# Fitting a Nanobody to a DUF2007 Domain Protein

The target is a DUF2007 domain-containing protein from Flavobacteriales; the stretch shown may be a single domain of it.

Target sequence: MNTSEYSKIYEGNFVLITRIKSELESNGINPIIKDEGESQRLAGYGSLNQGFQEIYVNNEELDKALAIVEVVKAEMEADS

Starting nanobody, with residues numbered straight along the chain: QVQLVESGGGLVQPGGSLRLSCAASGFNINSVLSGWYRQAPGKQRELVARFIFDYREDYADSVKGRFTISGDNAKNTVYLQMNSLKPEDTAVYYCNAFARVSGSYYKGGYYWGQGTQVTVSS

Co-folded model of the target and the binder:
């Protein structure tokens, strides 16, 4: 797939990214995860940007993906 | 040109029913997160129901079993069926949607209707 047809819909810590990824996949959306921490770990900065990741989805799925992200965010706040 | 228009409010006796409609233009309301909120005089706006078509329906505890949210793709509309209405359901009811912000692929923002009054009184 051409990554120029993808848009970032979320960035955050590993916990939120994992939950959002799971919800997207169970709804048939296959996101692309970019892991800034992995690049920094390979360069010896493993804890400097720990767990920071970005989620990209195909532009055709953008509205549903944004809806899912918003619900997950609301759920995580309610669990506190 | 995002617009949400609520309708269906009115005066009803306790135990009665009303069906609220939220008609959308400028986007597909059944492809996004939508919902109904209400605000009674002197109170803060509170969630009544959240909706993602074919995936998710969340309800406030105070309305569970009495209110049902649903969507109609052909009419680009979301509904709130309110049954067994009580005086404490009296409020202005607002629909909202979390839709993409103009000029952005990845930012969402909440859009609100102007509200429709529901009054439950003898």
């Amino acid at each position: 797939m051409n990554t120029s047809e993808y848009s970032k819909i979320y960035e955050g810590n590993f916990v939120l990214i994992t939950r959002i990824k799971s919800e997207l996949e169970s709804n048939g959306i296959n996101p692309i995860i970019k892991d800034e921490g992995e690049s920094q770990r390979l360069a010896g900065y493993g804890s400097l940007n720990q767990g920071f990741q970005e989620i990209y989805v195909n532009n055709e799925e953008l509205d549903k993906a944004l809806a899912i992200v918003e619900v997950v965010k609301a759920e995580m706040e309610a669990d506190s | 040109q995002v617009q949400l228009v609520e309708s269906g409010g009115g005066l009803v006796q306790p135990g009665g029913s009303l069906r609220l409609s939220c008609a959308a233009s400028g986007f597909n309301i059944n492809s996004v997160l939508s919902g109904w909120y209400r605000q009674a005089p002197g109170k803060q706006r509170e969630l009544v129901a959240r909706f993602i078509f074919d995936y998710r329906e969340d309800y406030a505890d105070s309305v569970k079993g009495r209110f049902t949210i649903s969507g109609d793709n052909a009419k680009n509309t979301v509904y709130l069926q309110m049954n067994s209405l009580k005086p404490e359901d009296t409020a202005v009811y607002y629909c909202n949607a979390f839709a993409r912000v103009s000029g952005s692929y990845y930012k969402g923002g909440y859009y609100w209707g102007q509200g429709t009054q529901v009054t439950v009184s003898s």

Nothing here was tested at the bench: the structures, and every effect on binding, are a model's predictions.

## CDR1 and CDR3 around A67 and E70

The first mutant is L33V + Y105A. Its predicted effect is unfavorable for binding, so the starting design remains the current lead. Binder L33, in CDR1, lies against target A67, E70 and V71, while Y105, in CDR3, has no steady contact. The model cannot place this mutant reliably, so its new contacts are unknown. Valine is smaller than leucine and perhaps covers that patch less fully, but the two substitutions are not separated.

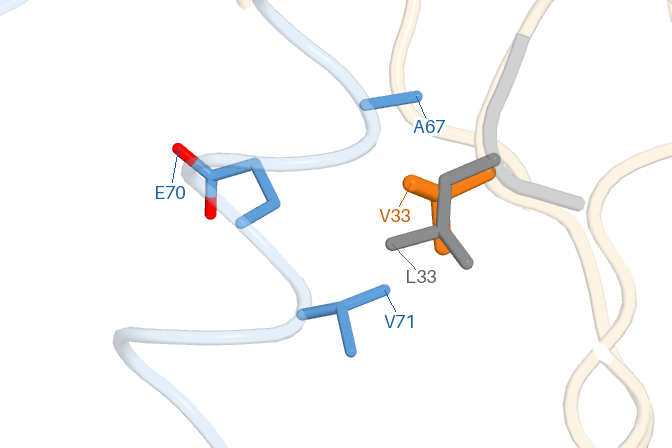
L33V beside target residues A67, E70 and V71, with the old side chain in gray, the new one in orange and the target in blue. Each close-up shows one of several predicted models, with close polar atoms joined by dashes; a bond that most other predictions lack is treated as absent in the text.

If R50K + F98W + R100F is made in the current lead, binding to the target is predicted to be poorer. In CDR3, F98 rests on target L66 and E70, and R100 touches L62 and L66 while forming a salt bridge with D63. R50, in CDR2, only grazes A74. The mutant's own pose is uncertain. Phenylalanine has no charge, so F100 cannot keep the salt bridge, which probably contributes to the drop. The lead is unchanged.

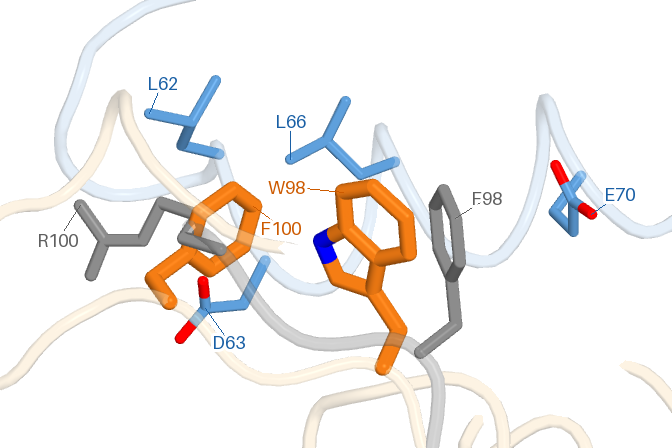
F98W and R100F laid onto the earlier design's pose, near target residues L62, D63, L66 and E70.

## The middle of CDR2 and the reach of CDR3

Next comes I52T + Y106F, whose effect on target engagement is predicted to be reduced relative to the current lead. I52, in CDR2, sits against target A67, and Y106, in CDR3, leans on K8. No trustworthy pose emerges for the mutant. Threonine is more polar than isoleucine, which may suit the small nonpolar side chain of A67 less well. The lead stays in place.

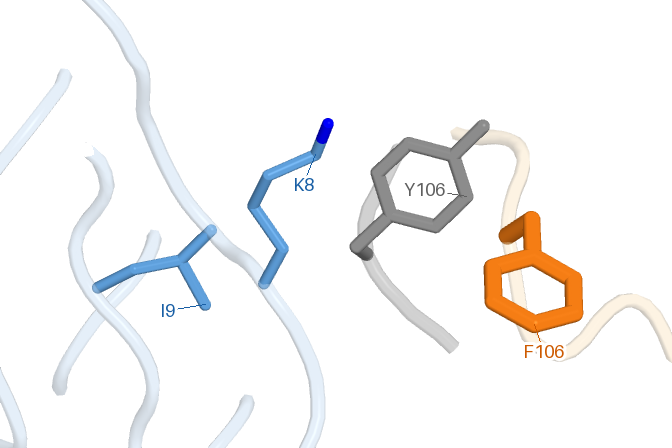
Y106F laid onto the earlier design's pose, near target residues K8 and I9.

L33P + R100D is probably looser than the current lead, according to the model. The substitutions fall at the CDR1 residue facing A67, E70 and V71 and at the CDR3 arginine paired with D63. Where the new side chains settle is unclear. Still, D100 swaps a positive charge for a negative one near a negative target residue, so repulsion is a likely part of the problem. Neither change is kept.

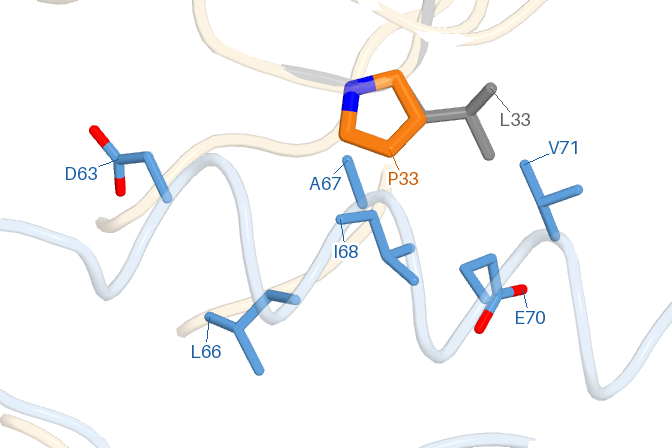
L33P laid onto the earlier design's pose, near target residues D63, L66, A67, I68, E70 and V71.

R50S + Y106F is also predicted to be unfavorable for binding. R50 makes only slight contact with target A74, and Y106 rests on K8. Phenylalanine differs from tyrosine only by lacking the hydroxyl, and the mutant cannot be positioned with confidence. The known contacts do not explain the result, and the lead carries on unaltered.

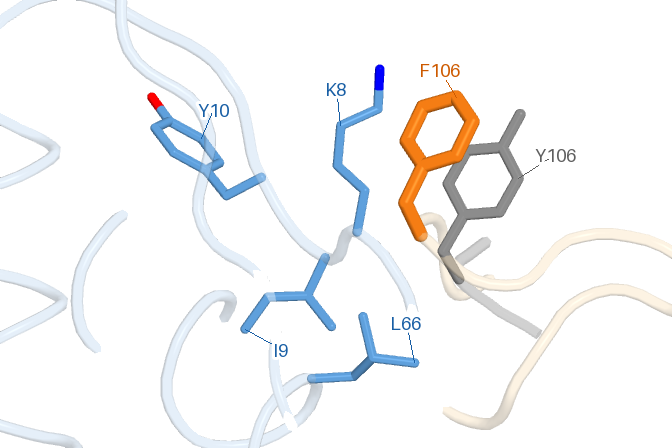
Y106F near target residues K8, I9, Y10 and L66.

If V32P + R50V is made, binding to the target is predicted to be poorer. V32, in CDR1, sits against target D63; R50 again offers little more than a brush with A74. With no dependable view of the new contacts, the reason stays open. Both substitutions are dropped.

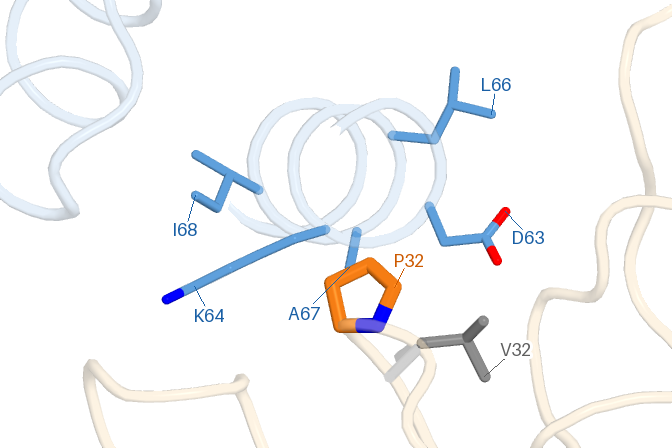
V32P laid onto the earlier design's pose, near target residues D63, K64, L66, A67 and I68.

The mutant R100I + Y106W comes next, and its target engagement is predicted to be reduced relative to the current lead. R100 holds the salt bridge to D63 and lies along L62 and L66; Y106 touches K8. The replacement side chains have no reliable placement. Isoleucine could still offer a nonpolar surface to the leucines, but it cannot pair with D63, which probably matters. The lead is still the starting design.

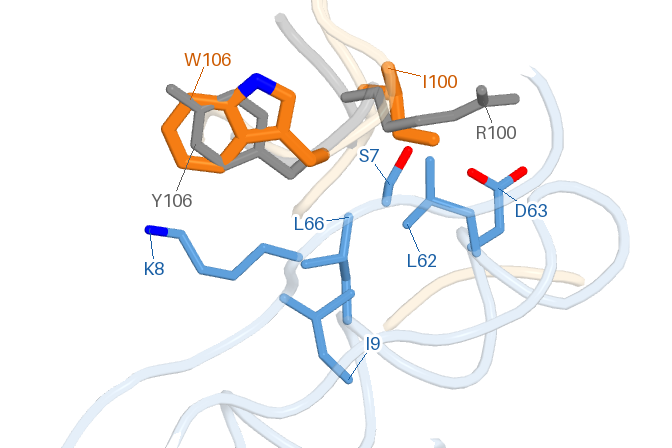
R100I and Y106W near target residues S7, K8, I9, L62, D63 and L66.

## CDR2 and CDR3 over L66 and A67

I52V + G108P is probably tighter than the current lead, the model suggests. V52 keeps the contact with target A67. In CDR3, G108 has no steady contact, whereas P108 rests on L66. Y55, an unchanged CDR2 residue, also gains contact with I68 and V71. Proline brings a nonpolar side chain where glycine has none, so the new contact with L66 plausibly helps, although the pair is not separated. Both substitutions are carried forward in a new lead.

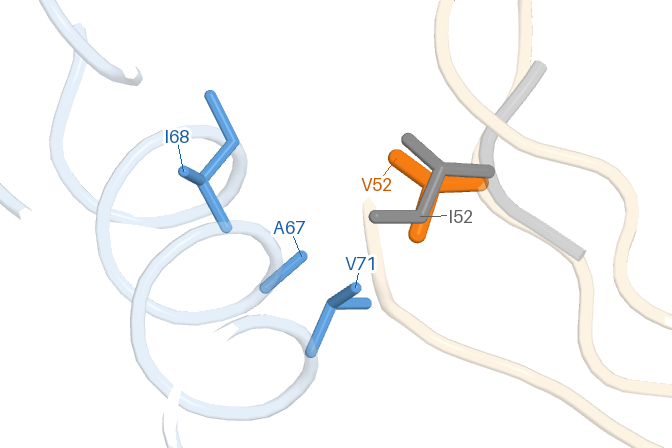
I52V near target residues A67, I68 and V71.

Y55F + Y106L, made in this new lead, has a predicted effect that is unfavorable for binding. Y55 hydrogen-bonds to target E23 and lies against N27, I68 and V71; F55 keeps only N27. Y106, which now touches S7, becomes a leucine with no steady contact. Without its hydroxyl, F55 cannot make the hydrogen bond to E23, a likely part of the loss. The lead remains the one with V52 and P108.

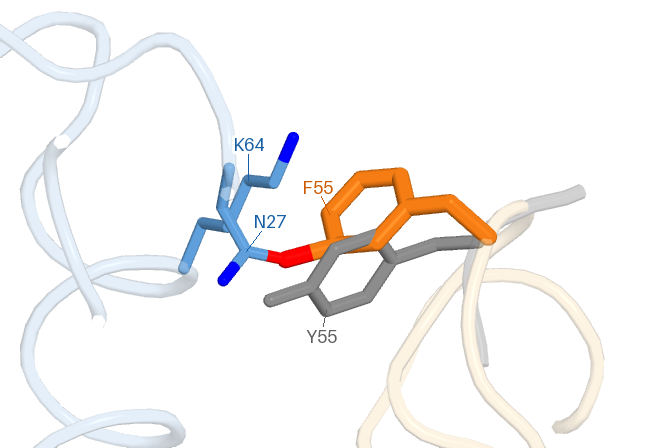
Y55F, with the old binder laid onto the new pose, near target residues N27 and K64.

If L33K + D54E + Y106F is made, binding to the target is predicted to be poorer. K33 keeps its predecessor's contacts with target A67 and E70. E54, in CDR2, loses a faint touch on K64, and F106 moves from S7 to a glancing contact with K8. Elsewhere, R50 settles against A74 and Y105 against L62. These contacts do not account for the decline, since little is lost and some is gained. The lead does not change.

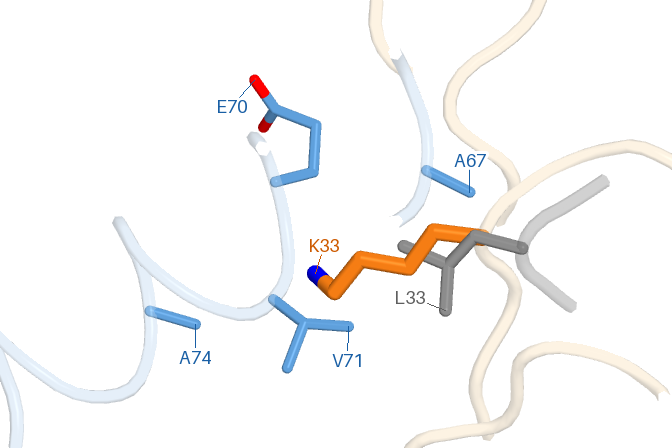
L33K near target residues A67, E70, V71 and A74.

## Charged and aromatic contacts along the helices

F98Q + R100F is predicted to reduce target engagement greatly relative to the current lead. In this lead F98 lies against target E70, and R100 touches L62 and L66 while pairing with D63. The mutant has no dependable pose. As with the earlier uncharged replacements, F100 cannot form the salt bridge, which probably contributes, but F98Q may contribute too. Neither is adopted.

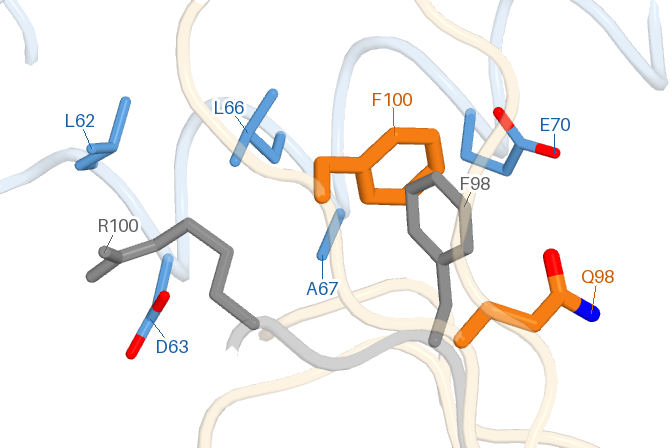
F98Q and R100F laid onto the earlier design's pose, near target residues L62, D63, L66, A67 and E70.

R50Y + Y55D is probably much looser than the current lead, in the model's estimate. R50 lightly touches target V71 and A74, while Y55 holds its hydrogen bond to E23 and its contacts with N27, I68 and V71. The mutant's placement is unresolved. D55 would bring a negative charge toward E23, which is also negative, and that is a likely penalty. The lead stands.

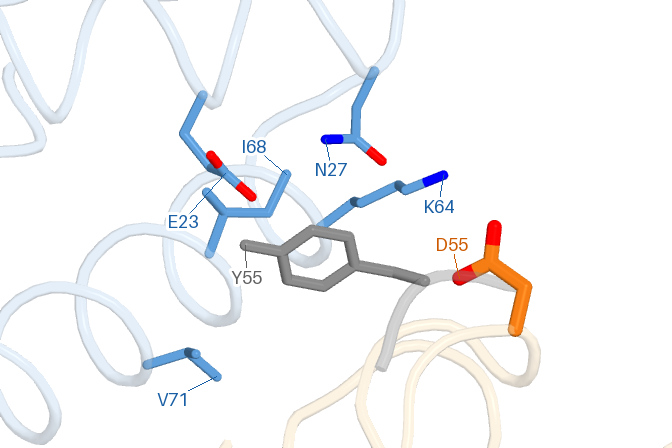
Y55D laid onto the earlier design's pose, near target residues E23, N27, K64, I68 and V71.

V52I + R56L + F98K has a predicted effect that is strongly unfavorable for binding. V52 sits on target A67, and F98 on E70. R56, in CDR2, forms salt bridges with E23 and E75 and lies against V71. Their replacements cannot be located with confidence. Leucine has no charge, so L56 must give up both salt bridges, a probable but not isolated cause. All three changes are set aside.

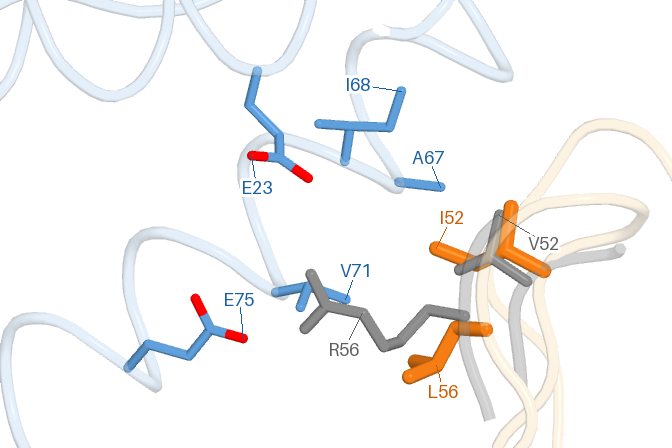
V52I and R56L near target residues E23, A67, I68, V71 and E75.

## The CDR2 edge near E75

If F53H + D58N is made, binding to the target is predicted to be better. Both residues are in CDR2. Position 53 has no steady contact before or after. D58 sits near target E75 with the same negative charge; N58 instead hydrogen-bonds to E75 and rests against it. There are costs: V32 loses its contact with D63, and R56 ends up near the like-charged R19. Removing the repulsion at E75 is the likeliest gain, though the pair was not split. H53 and N58 join V52 and P108 in the new lead.

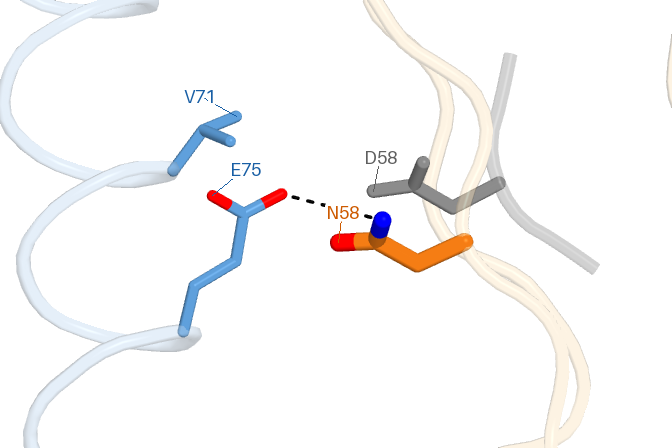
D58N near target residues V71 and E75.

Y55N + Y110W is predicted to leave target engagement greatly reduced relative to the current lead. Y55 hydrogen-bonds to target E23 and also lies against E23, N27, I68 and V71. Y110, in CDR3, hydrogen-bonds to E70 and rests on it. Neither new side chain can be placed reliably. Asparagine is smaller and has no aromatic ring, so it probably covers I68 and V71 poorly. The lead keeps both tyrosines.

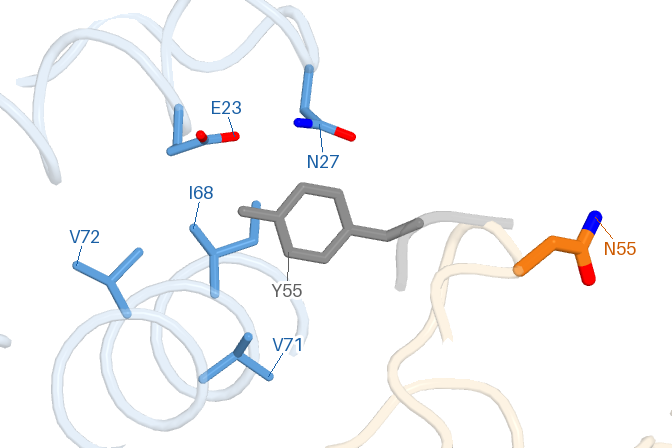
Y55N laid onto the earlier design's pose, near target residues E23, N27, I68, V71 and V72.

## CDR1 beside D63 and K64

I29V + S31N + V32A, all in CDR1, is probably tighter than the current lead, again by prediction. Position 29 has no steady contact either way, and position 32 only skims target A67. S31 barely reaches D63 and K64, but N31 sits firmly against both. The backbones of N30 and H53 gain hydrogen bonds to K64, and V52 reaches V71. In exchange, L33 loses A67 and R100 loses L66. Asparagine is larger than serine, which may explain the fuller contact at position 31, but credit belongs to the group. All three substitutions are carried forward.

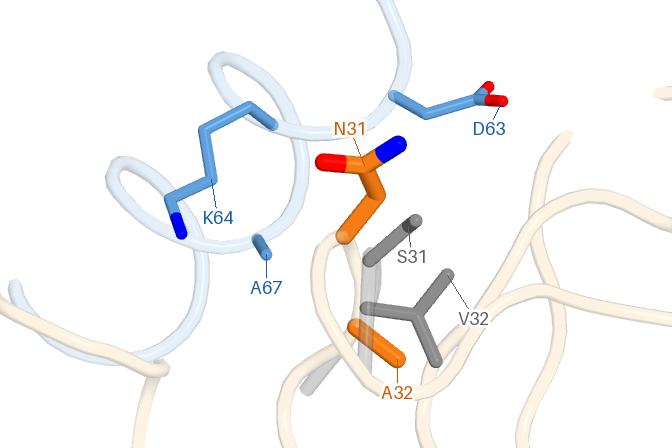
S31N and V32A near target residues D63, K64 and A67.

## The best design

This last mutant is the overall best. It combines I29V, S31N, V32A, I52V, F53H, D58N and G108P, and is predicted to bind far better than the starting design. Its modelled interface carries moderate confidence.

Final nanobody: QVQLVESGGGLVQPGGSLRLSCAASGFNVNNALSGWYRQAPGKQRELVARFVHDYRENYADSVKGRFTISGDNAKNTVYLQMNSLKPEDTAVYYCNAFARVSGSYYKPGYYWGQGTQVTVSS

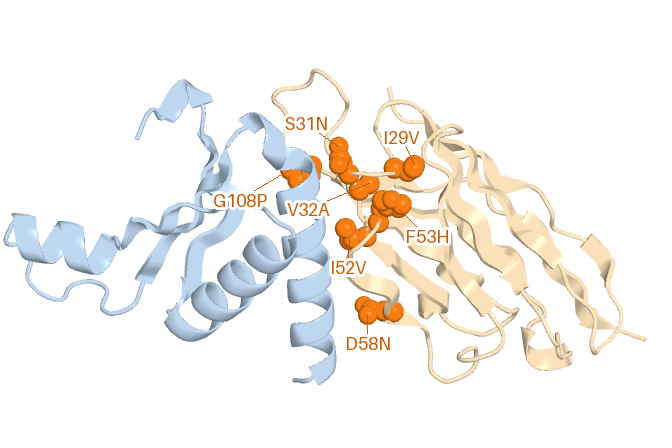
The whole final complex, with the target in pale blue, the binder in pale orange and the side chains that differ from the start as orange spheres.

## What this target wants from a binder

The target offers a helical surface where nonpolar residues (L62, L66, A67, I68, V71) sit among acidic ones (E23, D63, E70, E75). The predictions favor a binder that serves both.

At position 55 they favor tyrosine, which combines an aromatic ring with a hydrogen bond to E23. Phenylalanine, aspartate and asparagine all came with declines, each alongside another change. At position 100 they favor arginine, paired with D63; phenylalanine, isoleucine and aspartate all accompanied losses. R56 appears to play a similar role toward E23 and E75, though it was changed only once, in a group.

Nonpolar side chains look best at 33 and 98, where every replacement tried came with a decline, but never alone. Valine at 52 and proline at 108 arrived together in an improvement and cover A67 and L66. Y110 is worth keeping for its contact with E70, on thinner evidence.

Near E75, a neutral side chain that can hydrogen-bond, such as N58, seems preferable to an acidic one. Beside D63 and K64, N31 belongs to a favorable group.

What to avoid is clearest for charge: the predictions speak against placing acidic side chains near E23, D63 or E75, or giving up the arginine that answers D63. Positions 50 and 106 call for caution, because every mutant that changed them was predicted to be worse, even though their contacts are too slight to say why.